How a nanobody's predicted grip on a bacterial Peptidase A2 domain responds to mutation

Target, Peptidase A2 domain-containing protein from Bacteria: MQFIEHDGLIFIPITLGYNSKSYQVTDCILDTGSAGTIIDVDLIGFNPKIPGILKRLHGIGGHQDVVAQQVDFIKIENCRLENILVEFGDLKNSYGIKGILGTNLLRFMNFYLNFNQREIEFFFNE
Starting nanobody, numbered sequentially along the chain: QVQLVESGGGLVQAGDSLRLSCAASGRTSGLIAMGWFRQAPGKERERVASINLINGKTDYADSVKGRFTISRDNAKRTLYLQMNTLKPEDTAVYYCAAARSPYTEYWGQGTQVTVSS

This is the structural model for those sequences.
Amino acid sequence: MQFIEHDGLIFIPITLGYNSKSYQVTDCILDTGSAGTIIDVDLIGFNPKIPGILKRLHGIGGHQDVVAQQVDFIKIENCRLENILVEFGDLKNSYGIKGILGTNLLRFMNFYLNFNQREIEFFFNE
Amino acid sequence: QVQLVESGGGLVQAGDSLRLSCAASGRTSGLIAMGWFRQAPGKERERVASINLINGKTDYADSVKGRFTISRDNAKRTLYLQMNTLKPEDTAVYYCAAARSPYTEYWGQGTQVTVSS
Repeated sequence: MQFIEHDGLIFIPITLGYNSKSYQVTDCILDTGSAGTIIDVDLIGFNPKIPGILKRLHGIGGHQDVVAQQVDFIKIENCRLENILVEFGDLKNSYGIKGILGTNLLRFMNFYLNFNQREIEFFFNE
Repeated sequence: QVQLVESGGGLVQAGDSLRLSCAASGRTSGLIAMGWFRQAPGKERERVASINLINGKTDYADSVKGRFTISRDNAKRTLYLQMNTLKPEDTAVYYCAAARSPYTEYWGQGTQVTVSS
């Protein structure tokens, strides 16, 4: 698939299954340096009744609360992953991004990056 | 690794202007946001201004809106804070910060700004 590159950041689209609905989340940052995956809460119909863990972040975006919940699935191209913990918080107003895909998700895939053609390929391996 | 070094602090009188600089070095590509924070003695550190490096949007604390301006120079990898109409309540140590993500942030050592009445 094609990816978008901006200042060394790689942006890819995903499909997020949440609360029995499917959402297209464009422009997620692929970040092997992040242990966790976080998605902007306004991109979904957030349901606080789904069991979750409250977590506080402090930083440039100010103090904010995020809620970690298990999602139905995350799909990237042909690769569908289930039982992924995702944090939901205000990324839009604080950072102007839609999401960050971390190693808690990426560890289950292999992928190849071609920067000359701005292409990424995902492989479901073992 | 990103290293941040602030400069431009000092002692000024109320109504004066100062310009703070923050030089970023190391691997500075891939940052998504930068900002200025301040901490007065006995108080919690507060955000003063931030700039989103993806879309260029700025945000300011209410106490500094209209007086402070955040900007950057991509060629020099430098963040600025122009502080106009300074008040004694602006007295604090000012810190530069940069983020790769909400989980990964870098901080400078700070520069003192003191505003006498």

Nothing here was measured: the structures are modelled, and each change in binding reflects how a structure prediction model rates that variant's interface.

1. What happens when two small CDR residues near the target's Ile60 grow larger, in the mutant G35R + S50L? In the starting nanobody, the first running best, Gly35 (CDR1) and Ser50 (CDR2) each make only slight contact with Ile60. Prediction: the pair is tolerated, with no real change, and the running best stays as it is. Arg35 now lies against the target's Tyr95 and Leu50 against its Ser94. The contacts don't explain why these additions bring no gain.

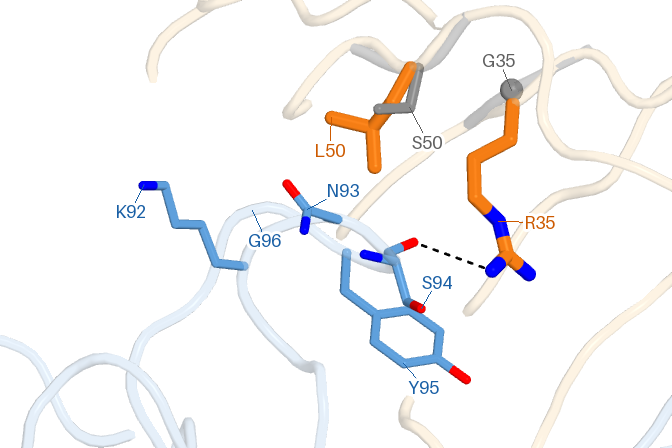
Close-up of G35R + S50L, with the old side chains in gray, the new ones in orange and the target's residues, including Ser94 and Tyr95, in blue. The close-ups each come from a single predicted structure, whose polar contacts are dashed; the text counts only contacts that most of the models share.

2. How does CDR1 respond to a positive charge and an aromatic ring, in the mutant S29K + I32F? In the running best, Ser29 lightly touches the target's Asp7, while Ile32 rests against its Tyr95. Prediction: the modelled interface deteriorates, so the mutant is set aside. The model doesn't settle on a trustworthy placement, leaving no new contacts to read. Nothing here shows which mutation is responsible, or why.

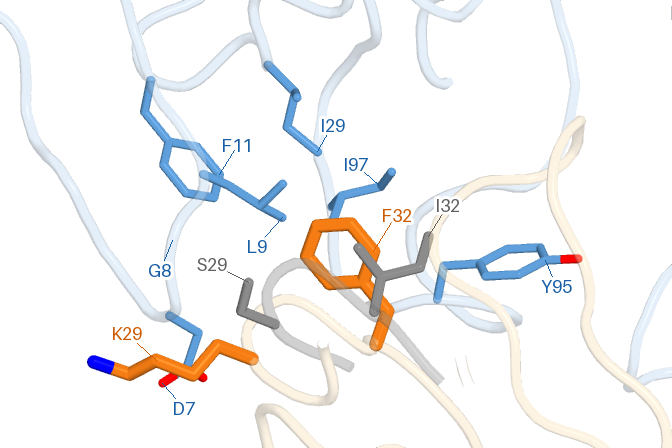
Close-up of S29K + I32F, with the target's Asp7, Leu9, Tyr95 and Ile97 among the residues drawn.

3. Can CDR1 and CDR3 both take on larger nonpolar side chains, in the mutant G35L + P102W? Gly35 still sits lightly by Ile60, and Pro102, in CDR3, is in contact with the target's Tyr95. Prediction: the combination is severely damaging, and the running best is kept. No reliable arrangement emerges for either new residue. Tryptophan is much larger than proline, so poor fit is a possible reason, but the two mutations can't be separated.

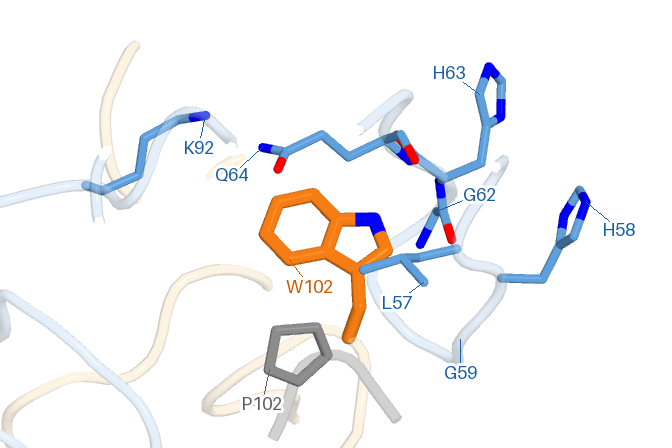
Close-up of the P102W part of the mutant, near the target's Leu57, His58, Gly59 and Lys92.

4. What does a long, flexible, nonpolar side chain do at position 50, in the mutant S50M? Ser50 of the running best reaches the target only through a slight touch on Ile60. Prediction: the modelled interface improves, and S50M is carried forward as the new running best. Met50 contacts both Ile60 and Ser94. Elsewhere in the binder, Ile54 gains contact with the target's Phe11, Ala99 with Tyr95 and Glu105 with Ile60. The likely reason is the larger nonpolar surface that methionine offers to Ile60.

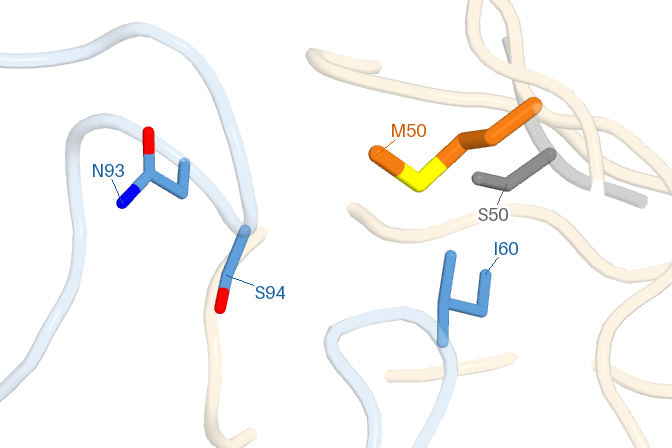
Close-up of S50M beside the target's Ile60, Asn93 and Ser94.

5. Can CDR2 take a ring while CDR3 takes a proline, in the mutant L53F + A99P? In the running best, Leu53 uses its backbone to hydrogen-bond to the target's His6, and Ala99 nestles against Ile60 and Tyr95. Prediction: the pair is highly damaging, and the running best is unchanged. There is no dependable new placement to compare. Proline restricts the backbone, which may disturb CDR3, but L53F could equally be at fault.

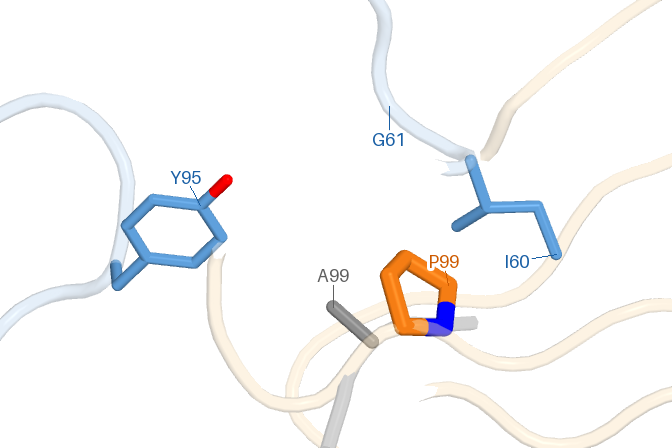
Close-up of the A99P part of the mutant, with the target's Ile60, Gly61 and Tyr95.

6. What if neighbouring CDR3 residues lose a ring each, in the mutant P102G + Y103K? Pro102 of the running best contacts the target's Tyr95 and Ile100. Tyr103 lies against Ile38 and Leu57 and hydrogen-bonds to Glu87. Prediction: the modelled interface deteriorates sharply, so neither mutation is kept. The new residues have no trustworthy position. A plausible reason is that glycine has no side chain to replace proline's contacts, while lysine brings charge to a largely nonpolar spot. Their shares of the damage remain unknown.

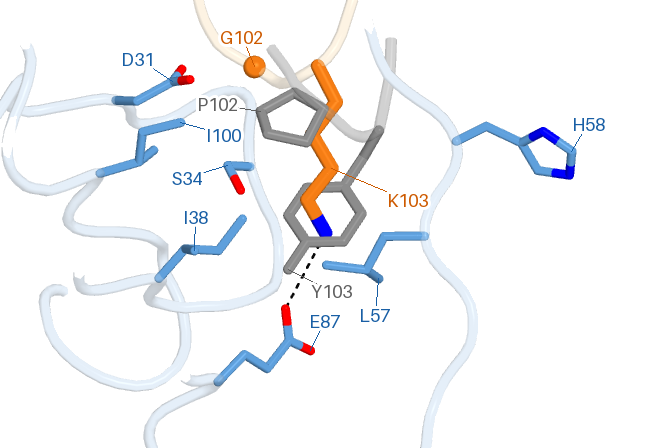
Close-up of P102G + Y103K, with the target's Ile38, Leu57, Glu87 and Ile100 among the residues drawn.

7. Does the interface accept a bulkier CDR1 residue together with a negative charge in CDR3, in the mutant A33L + P102E? Ala33 of the running best lightly meets the target's Ile60 and Tyr95, while Pro102 is in firmer contact with Tyr95 and Ile100. Prediction: this is strongly damaging, and the running best stands. The model offers no clear new arrangement. Glutamate's charge is probably a poor match for Ile100, though A33L may also contribute.

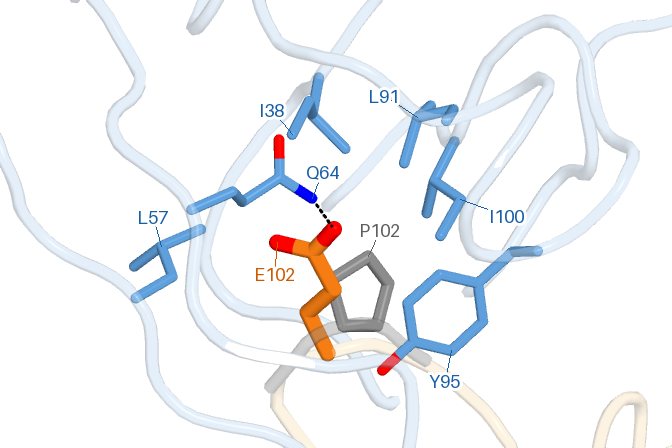
Close-up of the P102E part of the mutant, near the target's Leu57, Leu91, Tyr95 and Ile100.

8. How much do a hydroxyl and one carbon of side-chain length matter in CDR3, in the mutant Y103F + E105D? Tyr103 touches the target's Ile38 and Leu57 and hydrogen-bonds to Glu87. Glu105 lies along Gly59 and Ile60, and its side chain hydrogen-bonds to the backbone of Ile60 and to Tyr95. Prediction: the modelled interface deteriorates, and the running best remains. New contacts can't be read with confidence. Aspartate keeps the charge but is shorter, so it may not reach the same partners; the pair doesn't isolate that effect.

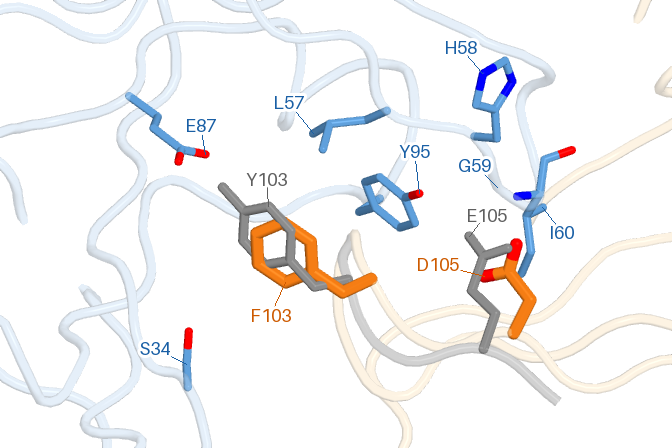
Close-up of Y103F + E105D, with the target's Leu57, Gly59, Ile60, Glu87 and Tyr95 among the residues drawn.

9. Can the smallest residue in CDR1 give way to the largest, in the mutant G30W? Gly30 of the running best hydrogen-bonds through its backbone to the target's Asp7. Prediction: the mutation is damaging, and glycine stays. Trp30 gains contact with the target's Leu9, but the hydrogen bonds to Asp7 disappear. Further away, Ala33 gains contact with Tyr95, while Ala99 loses its contact there and Glu105 its hydrogen bond. The lost polar contacts probably outweigh what the ring adds.

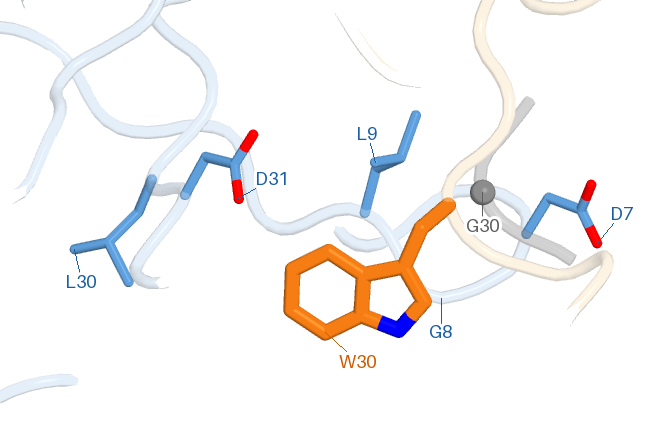
Close-up of G30W, with the target's Asp7, Gly8 and Leu9 among the residues drawn.

10. What follows when CDR2 trades a polar side chain for a nonpolar one and CDR3 gains a negative charge, in the mutant N52V + S101D? The side chain of Asn52 hydrogen-bonds to the backbone of the target's Tyr95, and Ser101 lightly touches Ile100. Prediction: the pair is advantageous and becomes the new running best. Val52 gives up the hydrogen bond but rests against Tyr95, as Ala33 now does too. Asp101, however, lies near the target's Asp31, a like charge. One of Gly30's backbone hydrogen bonds to Asp7 also goes, along with contacts from Ile54 to Leu9 and Ala99 to Ile60. Valine's nonpolar contact may help, but the contacts don't fully explain the gain.

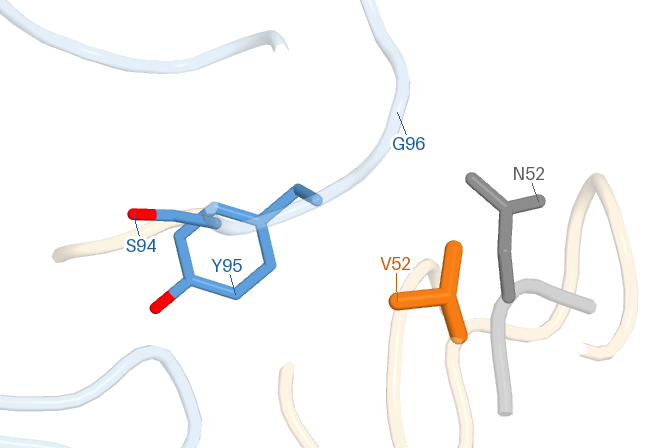
Close-up of the N52V part of the mutant, beside the target's Ser94, Tyr95 and Gly96.

11. Does position 34 in CDR1 have room for an aromatic ring, in the mutant M34Y? Met34 of the running best has only a faint contact with the target's Ile60. Prediction: the mutation is tolerated with essentially no effect, and Met34 is retained. Tyr34 touches Ile60 just as faintly, while the binder's Arg100 picks up contact with the target's Gly33. With so little contact before or after, a neutral result seems reasonable.

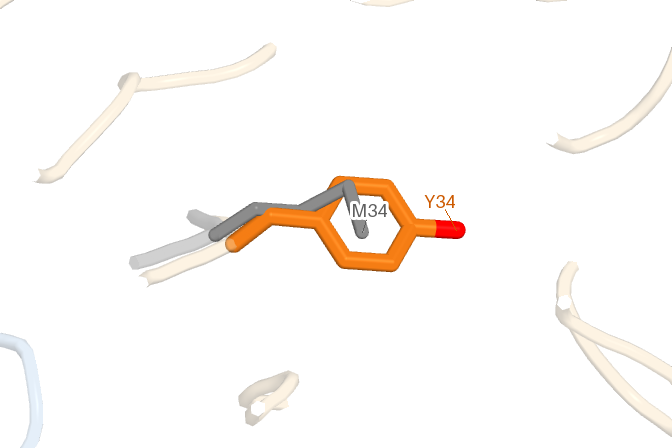
Close-up of M34Y, where no target residue is close enough to be drawn.

12. Can charged side chains take over two largely nonpolar positions, in the mutant I54E + Y103R? In the running best, Ile54 (CDR2) sits against the target's His6, Phe11 and Gly96. Tyr103 contacts Leu57 and Glu87, with a hydrogen bond to the latter. Prediction: the pair is severely damaging and isn't carried forward. Glu54 contacts and hydrogen-bonds to His6 but no longer meets Phe11. Arg103 forms a salt bridge with Glu87, yet lies near the like charge of Lys55. Pro102 also gains contacts with Ile38 and Leu91. The new polar contacts probably don't make up for the lost nonpolar ones, though the two mutations can't be judged separately.

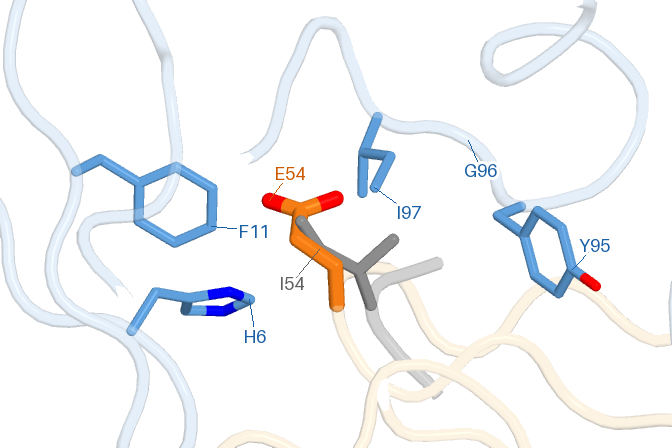
Close-up of the I54E part of the mutant, with the target's His6, Phe11, Gly96 and Ile97 among the residues drawn.

13. What does the hydroxyl at position 103 contribute, in the mutant Y103F? In the running best, Tyr103 still contacts the target's Leu57 and Glu87 and hydrogen-bonds to Glu87. Prediction: the modelled interface improves, and Y103F joins the running best. Phe103 loses the hydrogen bond but now meets Ile38, Lys55, Leu57, Val66 and Glu87. Nearby, the binder's Arg100 forms a salt bridge with the target's Asp31 and touches Gly33, Asp101 no longer crowds Asp31, and Ile32 reaches Ile97. A fully nonpolar ring probably suits Ile38, Leu57 and Val66 better.

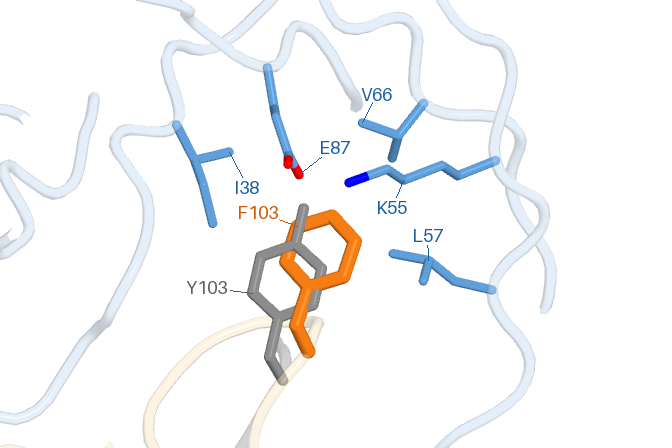
Close-up of Y103F among the target's Ile38, Lys55, Leu57, Val66 and Glu87.

14. Does the methyl group at position 98 matter, in the mutant A98G? Ala98, in CDR3 of the running best, makes a slight contact with the target's Ile60. Prediction: the mutation is tolerated, the interface is rated about the same, and alanine stays. Gly98 keeps the same slight contact. The methyl group probably contributes little here.

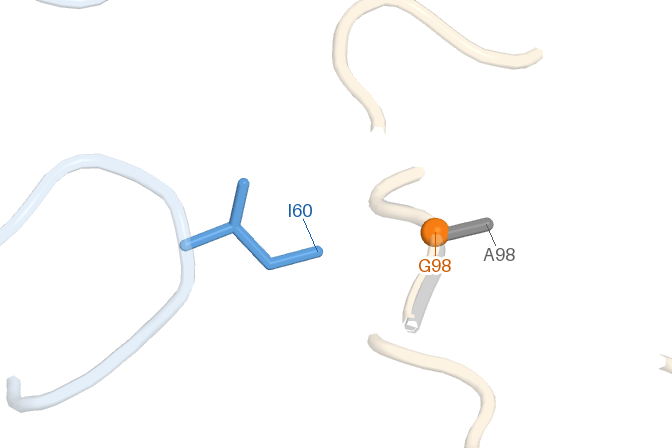
Close-up of A98G beside the target's Ile60.

15. Can two large rings fit near Ile60, in the mutant G35W + A97F? Gly35 of the running best only skims the target's Ile60, while Ala97 in CDR3 sits directly against it. Prediction: the modelled interface deteriorates severely, and both small residues are kept. Neither ring gets a dependable placement. Crowding around Ile60 is a likely reason, although G35R + S50L showed that a large residue at 35 can be tolerated, and neither mutation was tested alone.

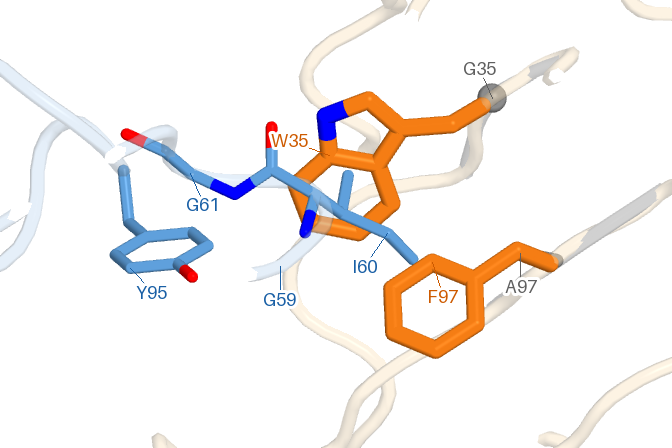
Close-up of G35W + A97F near the target's Gly59, Ile60, Gly61 and Tyr95.

16. What do a positive charge in CDR1 and a longer polar side chain in CDR2 bring, in the mutant S29R + V52Q? Ser29 of the running best lightly touches the target's Gly8, and Val52 rests against Tyr95. Prediction: the combination is advantageous and becomes the new running best. Arg29 now contacts Asp7. Gln52 stays against Tyr95, and its side chain hydrogen-bonds to the backbone of Asn93. Gly30 regains its backbone hydrogen bonds to Asp7, and Met50 reaches Gly61. In exchange, Ala97 loses contact with Ile60, and Arg100 loses its salt bridge with Asp31 and its contact with Gly33. Opposite charges at Arg29 and Asp7 may help, but the gain belongs to the pair.

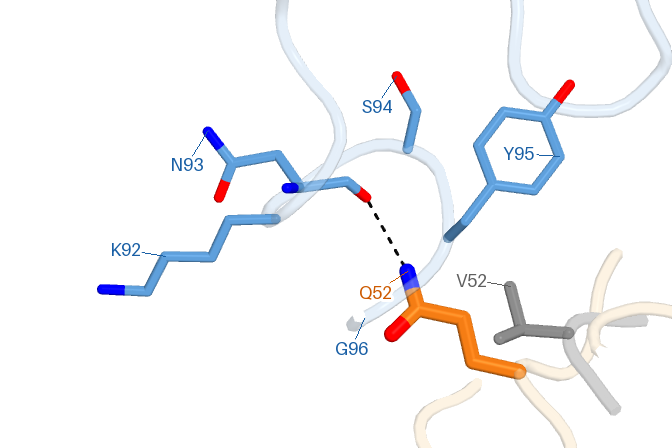
Close-up of the V52Q part of the mutant, with the target's Asn93, Ser94 and Tyr95 among the residues drawn.

The last running best is the best design overall. It carries S29R, S50M, N52Q, S101D and Y103F relative to the start, and its predicted interface is rated far better, though the model is only moderately confident in it.

Final nanobody: QVQLVESGGGLVQAGDSLRLSCAASGRTRGLIAMGWFRQAPGKERERVAMIQLINGKTDYADSVKGRFTISRDNAKRTLYLQMNTLKPEDTAVYYCAAARDPFTEYWGQGTQVTVSS

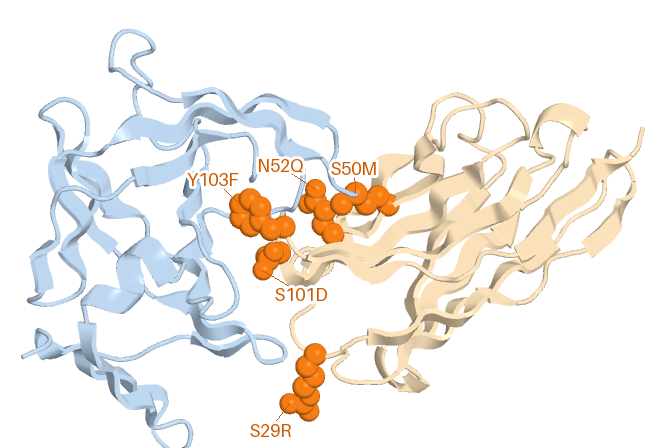
The whole final complex, with the target in pale blue, the binder in pale orange and the side chains that differ from the start as orange spheres.

What this target wants from a binder

The predictions favor a nonpolar core in CDR3. Position 103 does best with phenylalanine, set against the target's Ile38 and Leu57; lysine and arginine there appeared only in strongly damaging pairs. Proline is the safest choice at 102, by Leu57, Tyr95 and Ile100: glycine, glutamate and tryptophan all came with large losses, though always alongside another mutation.

Around Ile60, the clearest lesson is methionine at 50, which helped on its own. Glu105 is worth keeping for its hydrogen bond to the backbone of Ile60. Small residues at 97 and 99 also look prudent, since phenylalanine and proline there fared badly, again only in pairs.

Near Asp7, keep glycine at 30, where tryptophan alone was damaging. Arginine at 29 looks promising, but lysine there was part of a losing pair, so positive charge alone is no guarantee. At 52, glutamine can combine contact with Tyr95 and a hydrogen bond to Asn93's backbone. At 54, isoleucine suits Leu9 and Phe11 and looks safer than a charged residue.

Positions 34 and 98 matter little in the changes tried. Asp101 remains a question: it arrived in a winning pair, yet sits near the target's Asp31, where a negative charge would not normally be expected to help.